The target is a bacterial GTP-binding protein, or possibly one domain of it.

Target sequence: MTKIFIAGSISIKHLDPKVRERIDNIIEADHTVIVGDADGADSSIQAYLFKKGASLTVVYCSGDKPRNNIGHWPVKCVQTKHAAPGSRTFFTAKDIEMAKAADFGLMIWDAKSTGTLRNVIELLRQKKKSVVFVNKAKQFQTVGDVAQLENLVGFMSEPAMRKADEKIRLHDKINELRHEQSEIFT

Starting binder: SRRRREARERRRAALRALARRLEALLAELEADGSEESRRLYARAKPILVDTLIEDAFEDEDDDR

Predicted starting complex, target first:
Amino acid sequence: MTKIFIAGSISIKHLDPKVRERIDNIIEADHTVIVGDADGADSSIQAYLFKKGASLTVVYCSGDKPRNNIGHWPVKCVQTKHAAPGSRTFFTAKDIEMAKAADFGLMIWDAKSTGTLRNVIELLRQKKKSVVFVNKAKQFQTVGDVAQLENLVGFMSEPAMRKADEKIRLHDKINELRHEQSEIFT
Amino acid sequence: SRRRREARERRRAALRALARRLEALLAELEADGSEESRRLYARAKPILVDTLIEDAFEDEDDDR
Repeated sequence: MTKIFIAGSISIKHLDPKVRERIDNIIEADHTVIVGDADGADSSIQAYLFKKGASLTVVYCSGDKPRNNIGHWPVKCVQTKHAAPGSRTFFTAKDIEMAKAADFGLMIWDAKSTGTLRNVIELLRQKKKSVVFVNKAKQFQTVGDVAQLENLVGFMSEPAMRKADEKIRLHDKINELRHEQSEIFT
Repeated sequence: SRRRREARERRRAALRALARRLEALLAELEADGSEESRRLYARAKPILVDTLIEDAFEDEDDDR
């Protein structure tokens, strides 16, 4: 059974028709969707899955209860005893577990969000691919290696890229991945 | 054009048929559970994933 991690930027409230078409294909193929519980893209994804009658969905949450579970699907609660509720580490643990459970990712990205970009990096760290819909460009980008991650980052404005360096150390993480990749193929 | 659309539909149907066969194979390997079956599973799973990605996103090849 194929499991797909679908997530996106909090700023994205409406799914593009191209994204909706791909979710329709996922539902038709009986793949399992793994989705978060946040407002924004997570809620939009859940609402669309519910509208389409999707039953093969699992909602991940941090702590004991999901913030949103529109379709009343099974819930996987991720515990983190070492992080304060609501902290970055607390939410990061959920995203790592979702990437671990998935075979690949489908991300809907505003070319700014660091949370969505962190998901792409984590999937790549786990040697998994993601397909990223760059919302403003109306384009899908596949990310399965460091070079493809660099191509994806090329959609960011300079201010967005500086913010990503501040929040998630974007260029340090790219360098870490490049070093790991180089050691394997040297 | 109509001809290009029909060619895309045939390709998508072929990709979906391949994906179904790969899923069936992976299910058999998982049920077998031998060490060799686990190794073959690990080799075939990425091929299934690539097939699913290509099927789902072929319309965007021009923008790669």

Every structure and binding outcome here is computed, and none has been measured.

What do Arg12Val and Phe57Lys do to the starting binder? They are predicted to weaken binding sharply, so the start remains the incumbent, the best design so far. Binder Arg12, in the first helix, has no steady partner, but loop residue Phe57 rests against the target's Arg22, Leu106, Val131 and Phe140. Lysine probably suits that largely nonpolar patch poorly, though the variant cannot be placed reliably.

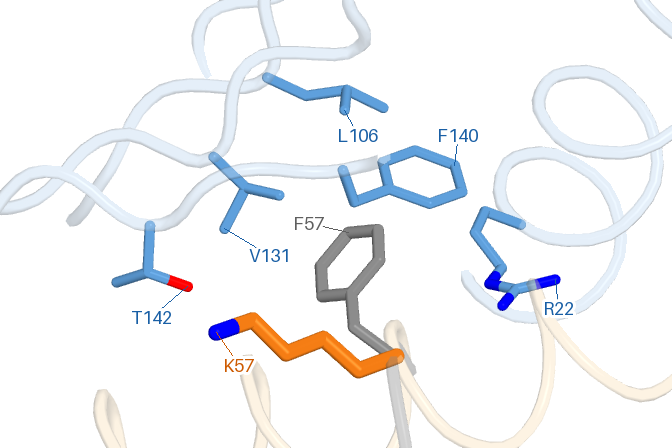
Phe57Lys laid onto the earlier pose near target Arg22, Leu106, Val131 and Phe140, with the old side chain gray, the new one orange and target residues blue. Here and below, any dashes link polar atoms that lie close in one sampled model; the text follows the consensus of the predictions, so the two can differ.

How do Arg16Pro and Ile53Ala fare? The calculation strongly disfavors them and finds no dependable pose. Binder Arg16 only grazes target Asn25, whereas Ile53, in the second helix, meets target Phe104, Lys129 and Val131. Alanine may leave a gap there, and proline may disrupt the first helix.

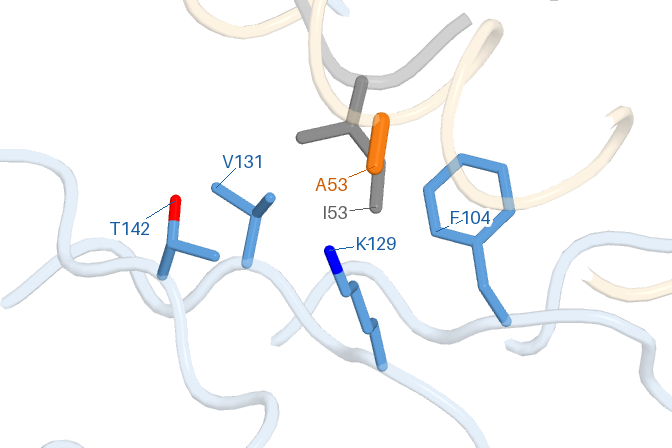
Ile53Ala beside target Phe104, Lys129 and Val131.

What about Lys45Arg with Phe57Tyr? By the model, this design is far less likely to bind. The incumbent's Lys45 forms a salt bridge with target Asp103, and arginine keeps the necessary charge. Tyrosine adds a hydroxyl that may fit badly near target Leu106 and Val131, but without a trustworthy pose the cause stays open.

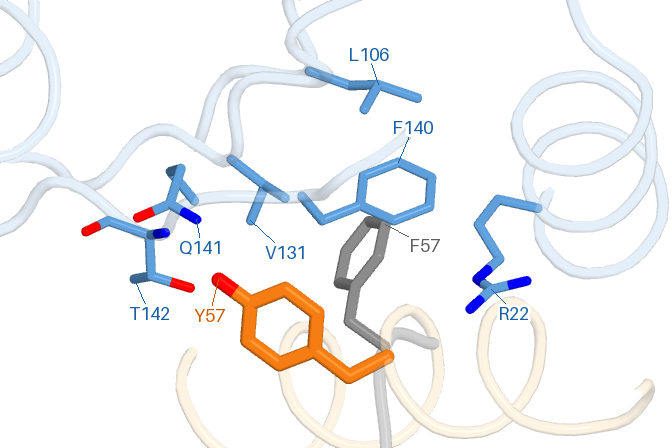
Phe57Tyr laid onto the earlier pose, with target Arg22, Leu106, Val131 and Phe140.

Do Phe57His and Asp63Leu help or hurt? Predicted affinity decreases steeply, and the binder's placement becomes uncertain. Its Asp63 has no lasting contact to lose, so suspicion falls on histidine, a smaller and more polar ring than phenylalanine.

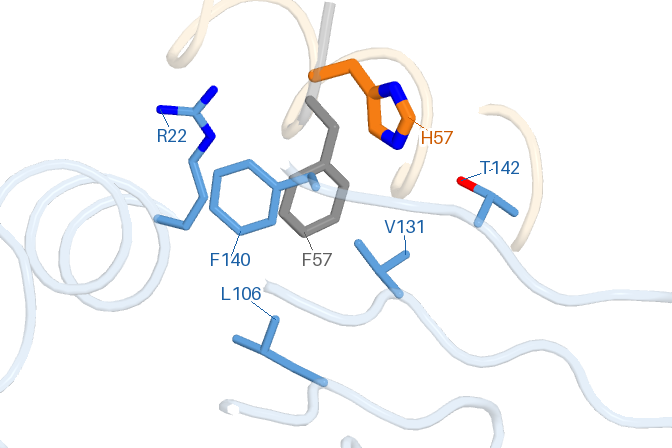
Phe57His superimposed on the earlier pose among target Arg22, Leu106, Val131 and Phe140.

What follows from Asp55Glu and Glu58Pro? Predicted affinity increases greatly, and this design becomes the incumbent. Neither old side chain has a steady partner. Now binder Glu55 brushes target Asn25 and Ala29, while Pro58 lies against target Arg22 and hydrogen-bonds to it through the backbone. The pose shifts, giving binder Arg12 a hydrogen bond and packing with target Asn25 and a salt bridge to Glu28. Binder Ala56 loses its backbone bond to target Arg22, and Lys45 its packing against target Asp103. Proline may steady the loop, though neither edit is tested alone.

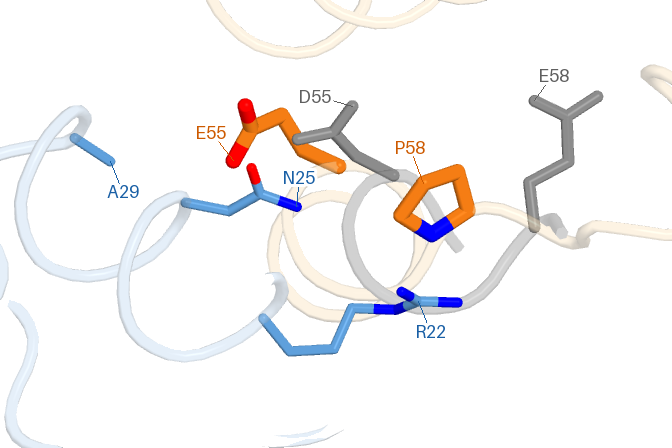
Glu58Pro and Asp55Glu with target Arg22, Asn25 and Ala29.

How does the new incumbent respond to Arg12Lys and Lys45Tyr? Predicted binding hardly changes, and the edits are not kept. Binder Lys12 preserves the hydrogen bond to target Asn25 and the salt bridge to Glu28. Binder Tyr45 trades a salt bridge with target Asp103 for a hydrogen bond and packing, which suggests that charge is optional there.

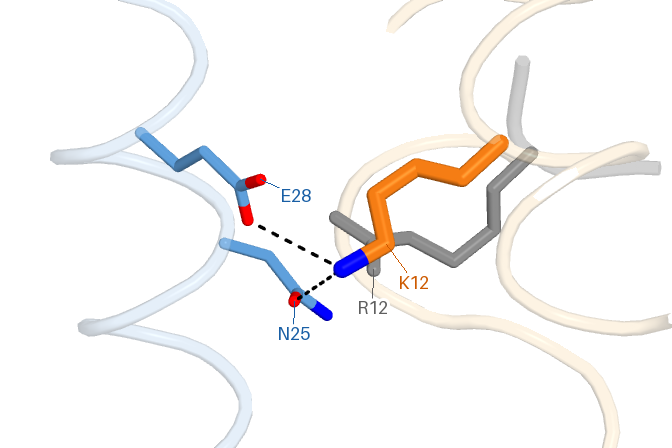
Arg12Lys next to target Asn25 and Glu28.

Where do Arg12His and Ile53Leu lead? To a design the calculation heavily disfavors, with no reliable pose. Histidine is shorter than arginine and mostly neutral, so it may miss target Asn25 and Glu28. Leucine branches differently from isoleucine and may fit less well against target Phe104, Lys129 and Val131.

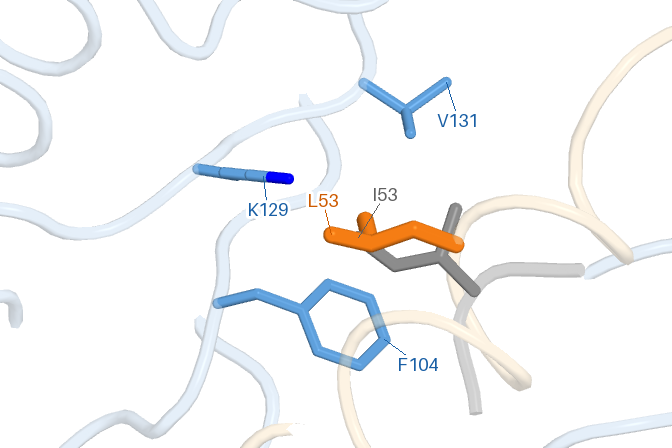
Ile53Leu with target Phe104, Lys129 and Val131.

What is the effect of Ala56Glu plus Phe57Leu? Binding is predicted to weaken greatly. In a shifted pose, binder Glu56 gains a salt bridge to target Arg22 and hydrogen-bonds to Asn25. However, binder Leu57 retains only target Phe140 from the ring's former neighbors, and Arg12 loses target Asn25 and Glu28. The new charge pair apparently cannot offset those losses.

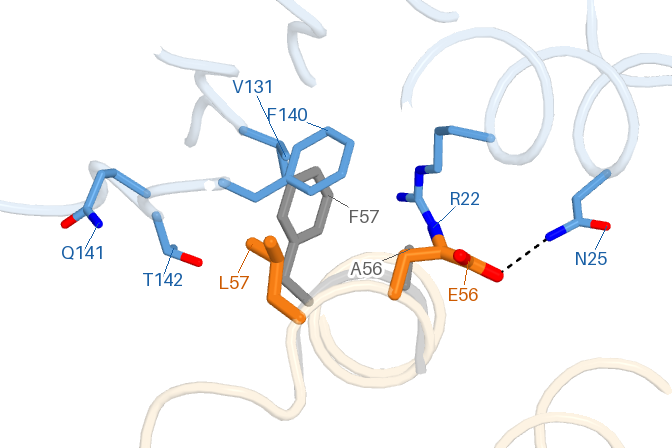
Phe57Leu and Ala56Glu near target Arg22, Asn25 and Phe140, with the old binder laid onto the new pose.

How does the model judge Arg12Met with Phe57Tyr? It finds binding much less likely. Binder Met12 makes no steady contact, and Tyr57 keeps most of the ring's neighbors but loses target Phe104. Binder Ala56 also loses a backbone bond to target Asn25, while Leu52 gains packing with target His31. The added hydroxyl may disturb the fit, but its effect cannot be separated from methionine's.

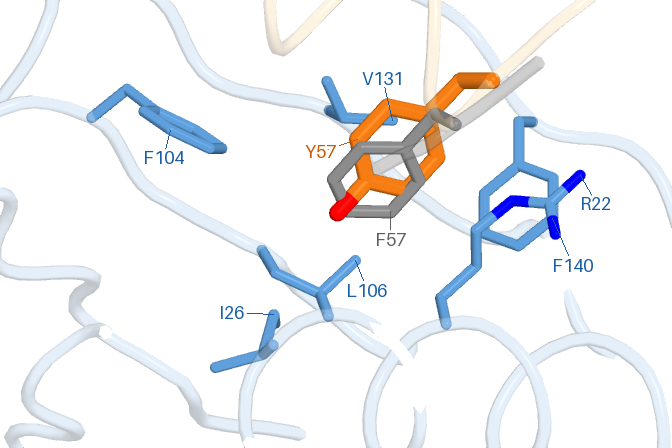
Phe57Tyr among target Arg22, Phe104, Leu106, Val131 and Phe140.

What happens with Arg12Lys and Glu55Leu? Predicted affinity stays about level, and the incumbent stands. Binder Leu55 merely skims target Asn25, and this time Lys12 has no steady partner. Either the contacts of binder position 12 are dispensable, or new packing compensates: binder Leu52 meets target His31, and binder Glu60 meets target Lys18.

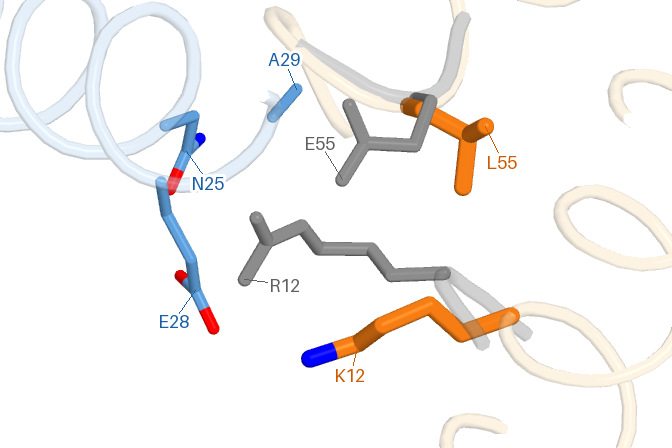
Arg12Lys and Glu55Leu alongside target Asn25, Glu28 and Ala29.

And Arg12Gln together with Val49His? The pair is strongly disfavored by the calculation, which cannot settle on a pose. Glutamine lacks the charge to pair with target Glu28, and histidine puts a larger polar ring where binder Val49 touches target Phe104. Since the previous design tolerates losing the contacts at binder position 12, histidine is the likelier cause.

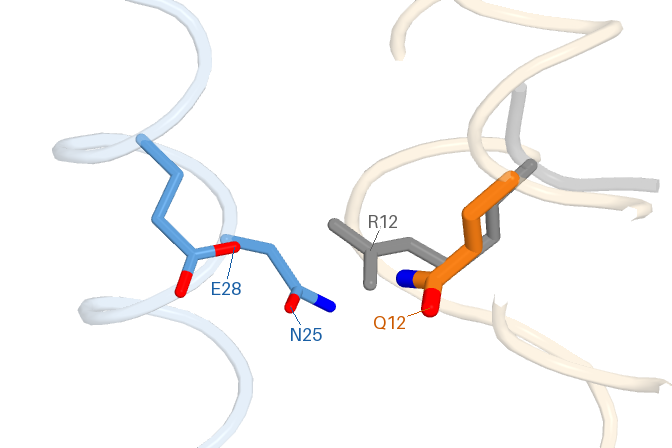
Arg12Gln near target Asn25 and Glu28.

What comes of Phe57Ile and Pro58Ala? A large decrease in predicted affinity. Binder Ile57 reaches only target Phe140, and Ala58 keeps neither of proline's interactions with target Arg22. As the pose moves, binder Arg12 leaves target Asn25 and Glu28 for Glu21. The loop seems to need particular shapes as well as nonpolar character.

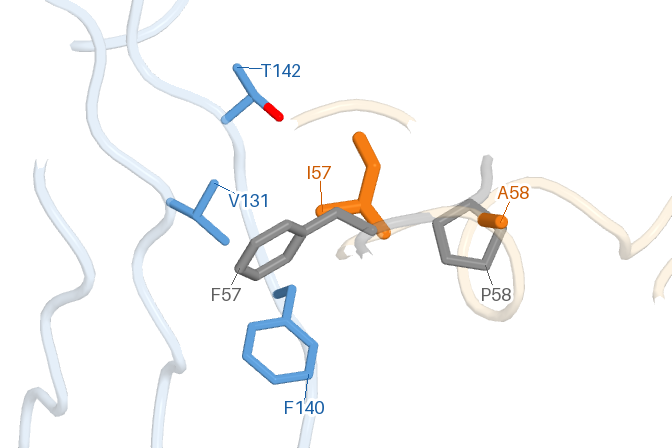
Phe57Ile and Pro58Ala near target Val131, Phe140 and Thr142, with the old binder overlaid on the new pose.

How do Glu55Asn and Phe57Tyr compare with the incumbent? They make binding far less likely, by the model. Binder Asn55 gives up the light touch on target Asn25 and Ala29, and Tyr57 contacts only target Phe140 in a shifted pose. Binder Arg12 also loses its partners. Tyrosine has now fared badly with three different companion edits, which points toward its hydroxyl without proving the case.

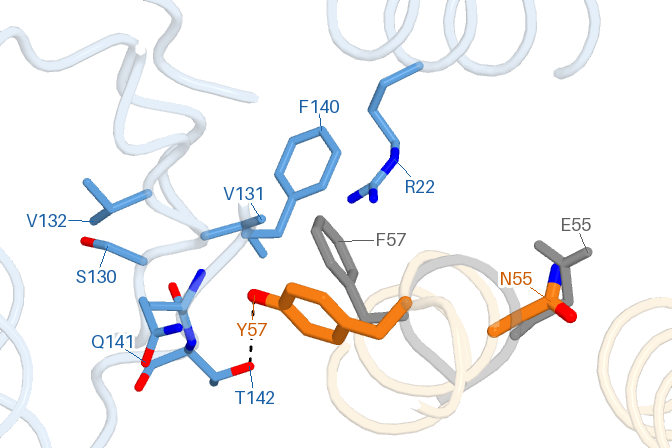
Phe57Tyr and Glu55Asn near target Arg22, Val131 and Phe140, with the old binder placed on the new pose.

What do Glu36Arg and Leu52Val bring? They are predicted to strengthen binding, and both are carried forward. The outgoing incumbent's Leu52 packs only against target Thr2, whereas Val52 also meets target His31 and Phe104. Binder position 36 has no steady contact before or after. Elsewhere, binder Arg20 gains a salt bridge to target Asp30, and binder Arg16 and Glu60 settle against target Ala29 and Lys18, respectively. The compact valine may let the helices sit closer to the target, although an indirect effect of Arg36 remains possible.

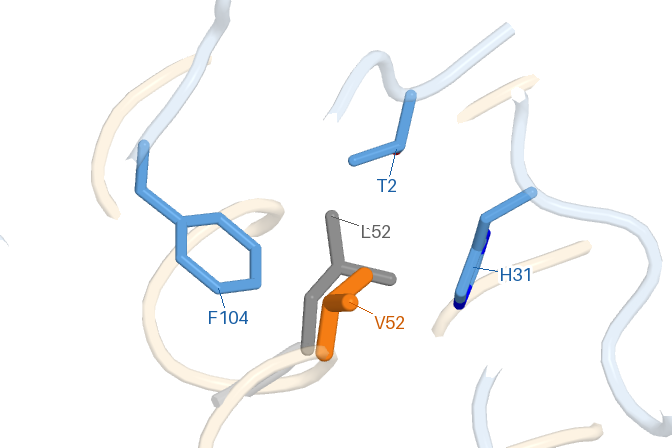
Leu52Val with target Thr2, His31 and Phe104.

How are Phe57Gln and Pro58Tyr received? Predicted affinity falls a long way. Binder Gln57 touches only target Arg22, Tyr58 finds no steady partner, and Glu60 loses its hold on target Lys18. The loop has given up both its nonpolar packing and proline's contacts, which plausibly explains the drop.

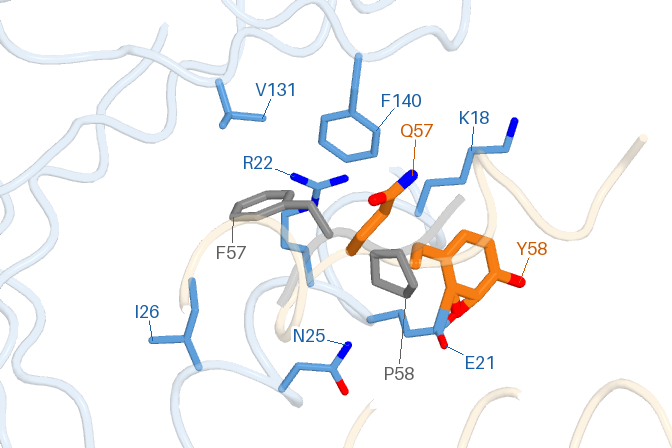
Phe57Gln and Pro58Tyr amid target Lys18, Arg22, Val131 and Phe140.

What results from Arg16Tyr and Glu23Asp? The model rates binding about equally likely, so the incumbent stays. Binder Tyr16 still lies against target Ala29 but lacks arginine's salt bridge to target Glu28. Binder Asp23 hydrogen-bonds to the backbone of target Met1 in place of Thr2, and binder Arg20 loses its bridge to target Asp30. These polar contacts appear replaceable.

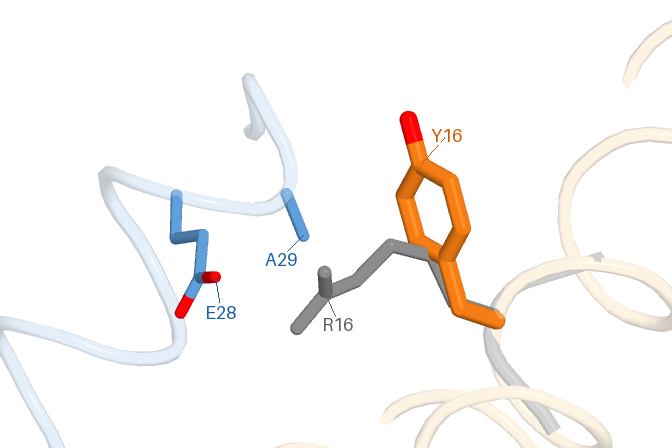
Arg16Tyr beside target Glu28 and Ala29.

How do Arg12Glu and Ile53Phe turn out? The calculation disfavors them by a wide margin. Binder Glu12 pairs with target Arg22 instead of Asn25 and Glu28. Binder Phe53 keeps isoleucine's neighbors and adds target Ser130 and Thr142, yet binder Phe57 loses target Phe140, and Ala56 its backbone bond to target Asn25. The bulkier ring or the reversed charge may displace the loop, so extra contacts at one position need not help the whole.

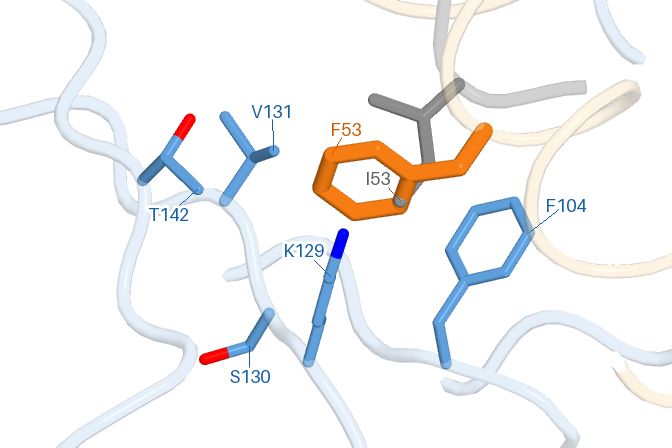
Ile53Phe with target Phe104, Lys129, Ser130, Val131 and Thr142.

The best design overall carries Glu36Arg, Leu52Val, Asp55Glu and Glu58Pro. Its interface is confidently predicted, and by the model it is far more likely to bind than the start.

Final binder: SRRRREARERRRAALRALARRLEALLAELEADGSERSRRLYARAKPILVDTVIEEAFPDEDDDR

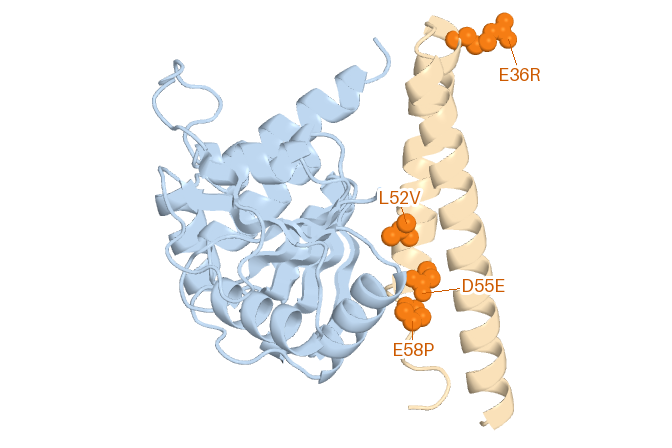
The final complex, with the target pale blue, the binder pale orange and side chains that differ from the start as orange spheres.

Against this target, the predictions favor phenylalanine at binder position 57, lying against target Arg22, Phe104, Leu106, Val131 and Phe140. Every design with a replacement there, whether charged, polar, aliphatic or tyrosine, is strongly disfavored, though each also carries a second edit. The preferred designs follow that ring with Pro58, which engages target Arg22. In the binder's second helix they present compact, branched, nonpolar side chains, Val49, Val52 and Ile53, around target Phe104. Designs that shrink, reshape or enlarge Ile53, or put histidine at 49, fare poorly in the model.

Around this core, the favored design supplies complementary charges: binder Arg12 and Arg16 for target Glu28, Arg20 for target Asp30, Lys45 for target Asp103, Asp50 for target Lys129, and Glu60 for target Lys18 and Arg22. This rim looks more forgiving, accepting binder Lys12, Tyr16, Asp23, Tyr45 and Leu55 in the pairs tried. Arginine or lysine is the safer choice at 12, although every other substitution there comes with a core edit, and proline inside the first helix is best avoided. Above all, the predictions favor keeping the fit of the nonpolar core and loop over adding a salt bridge or extra bulk.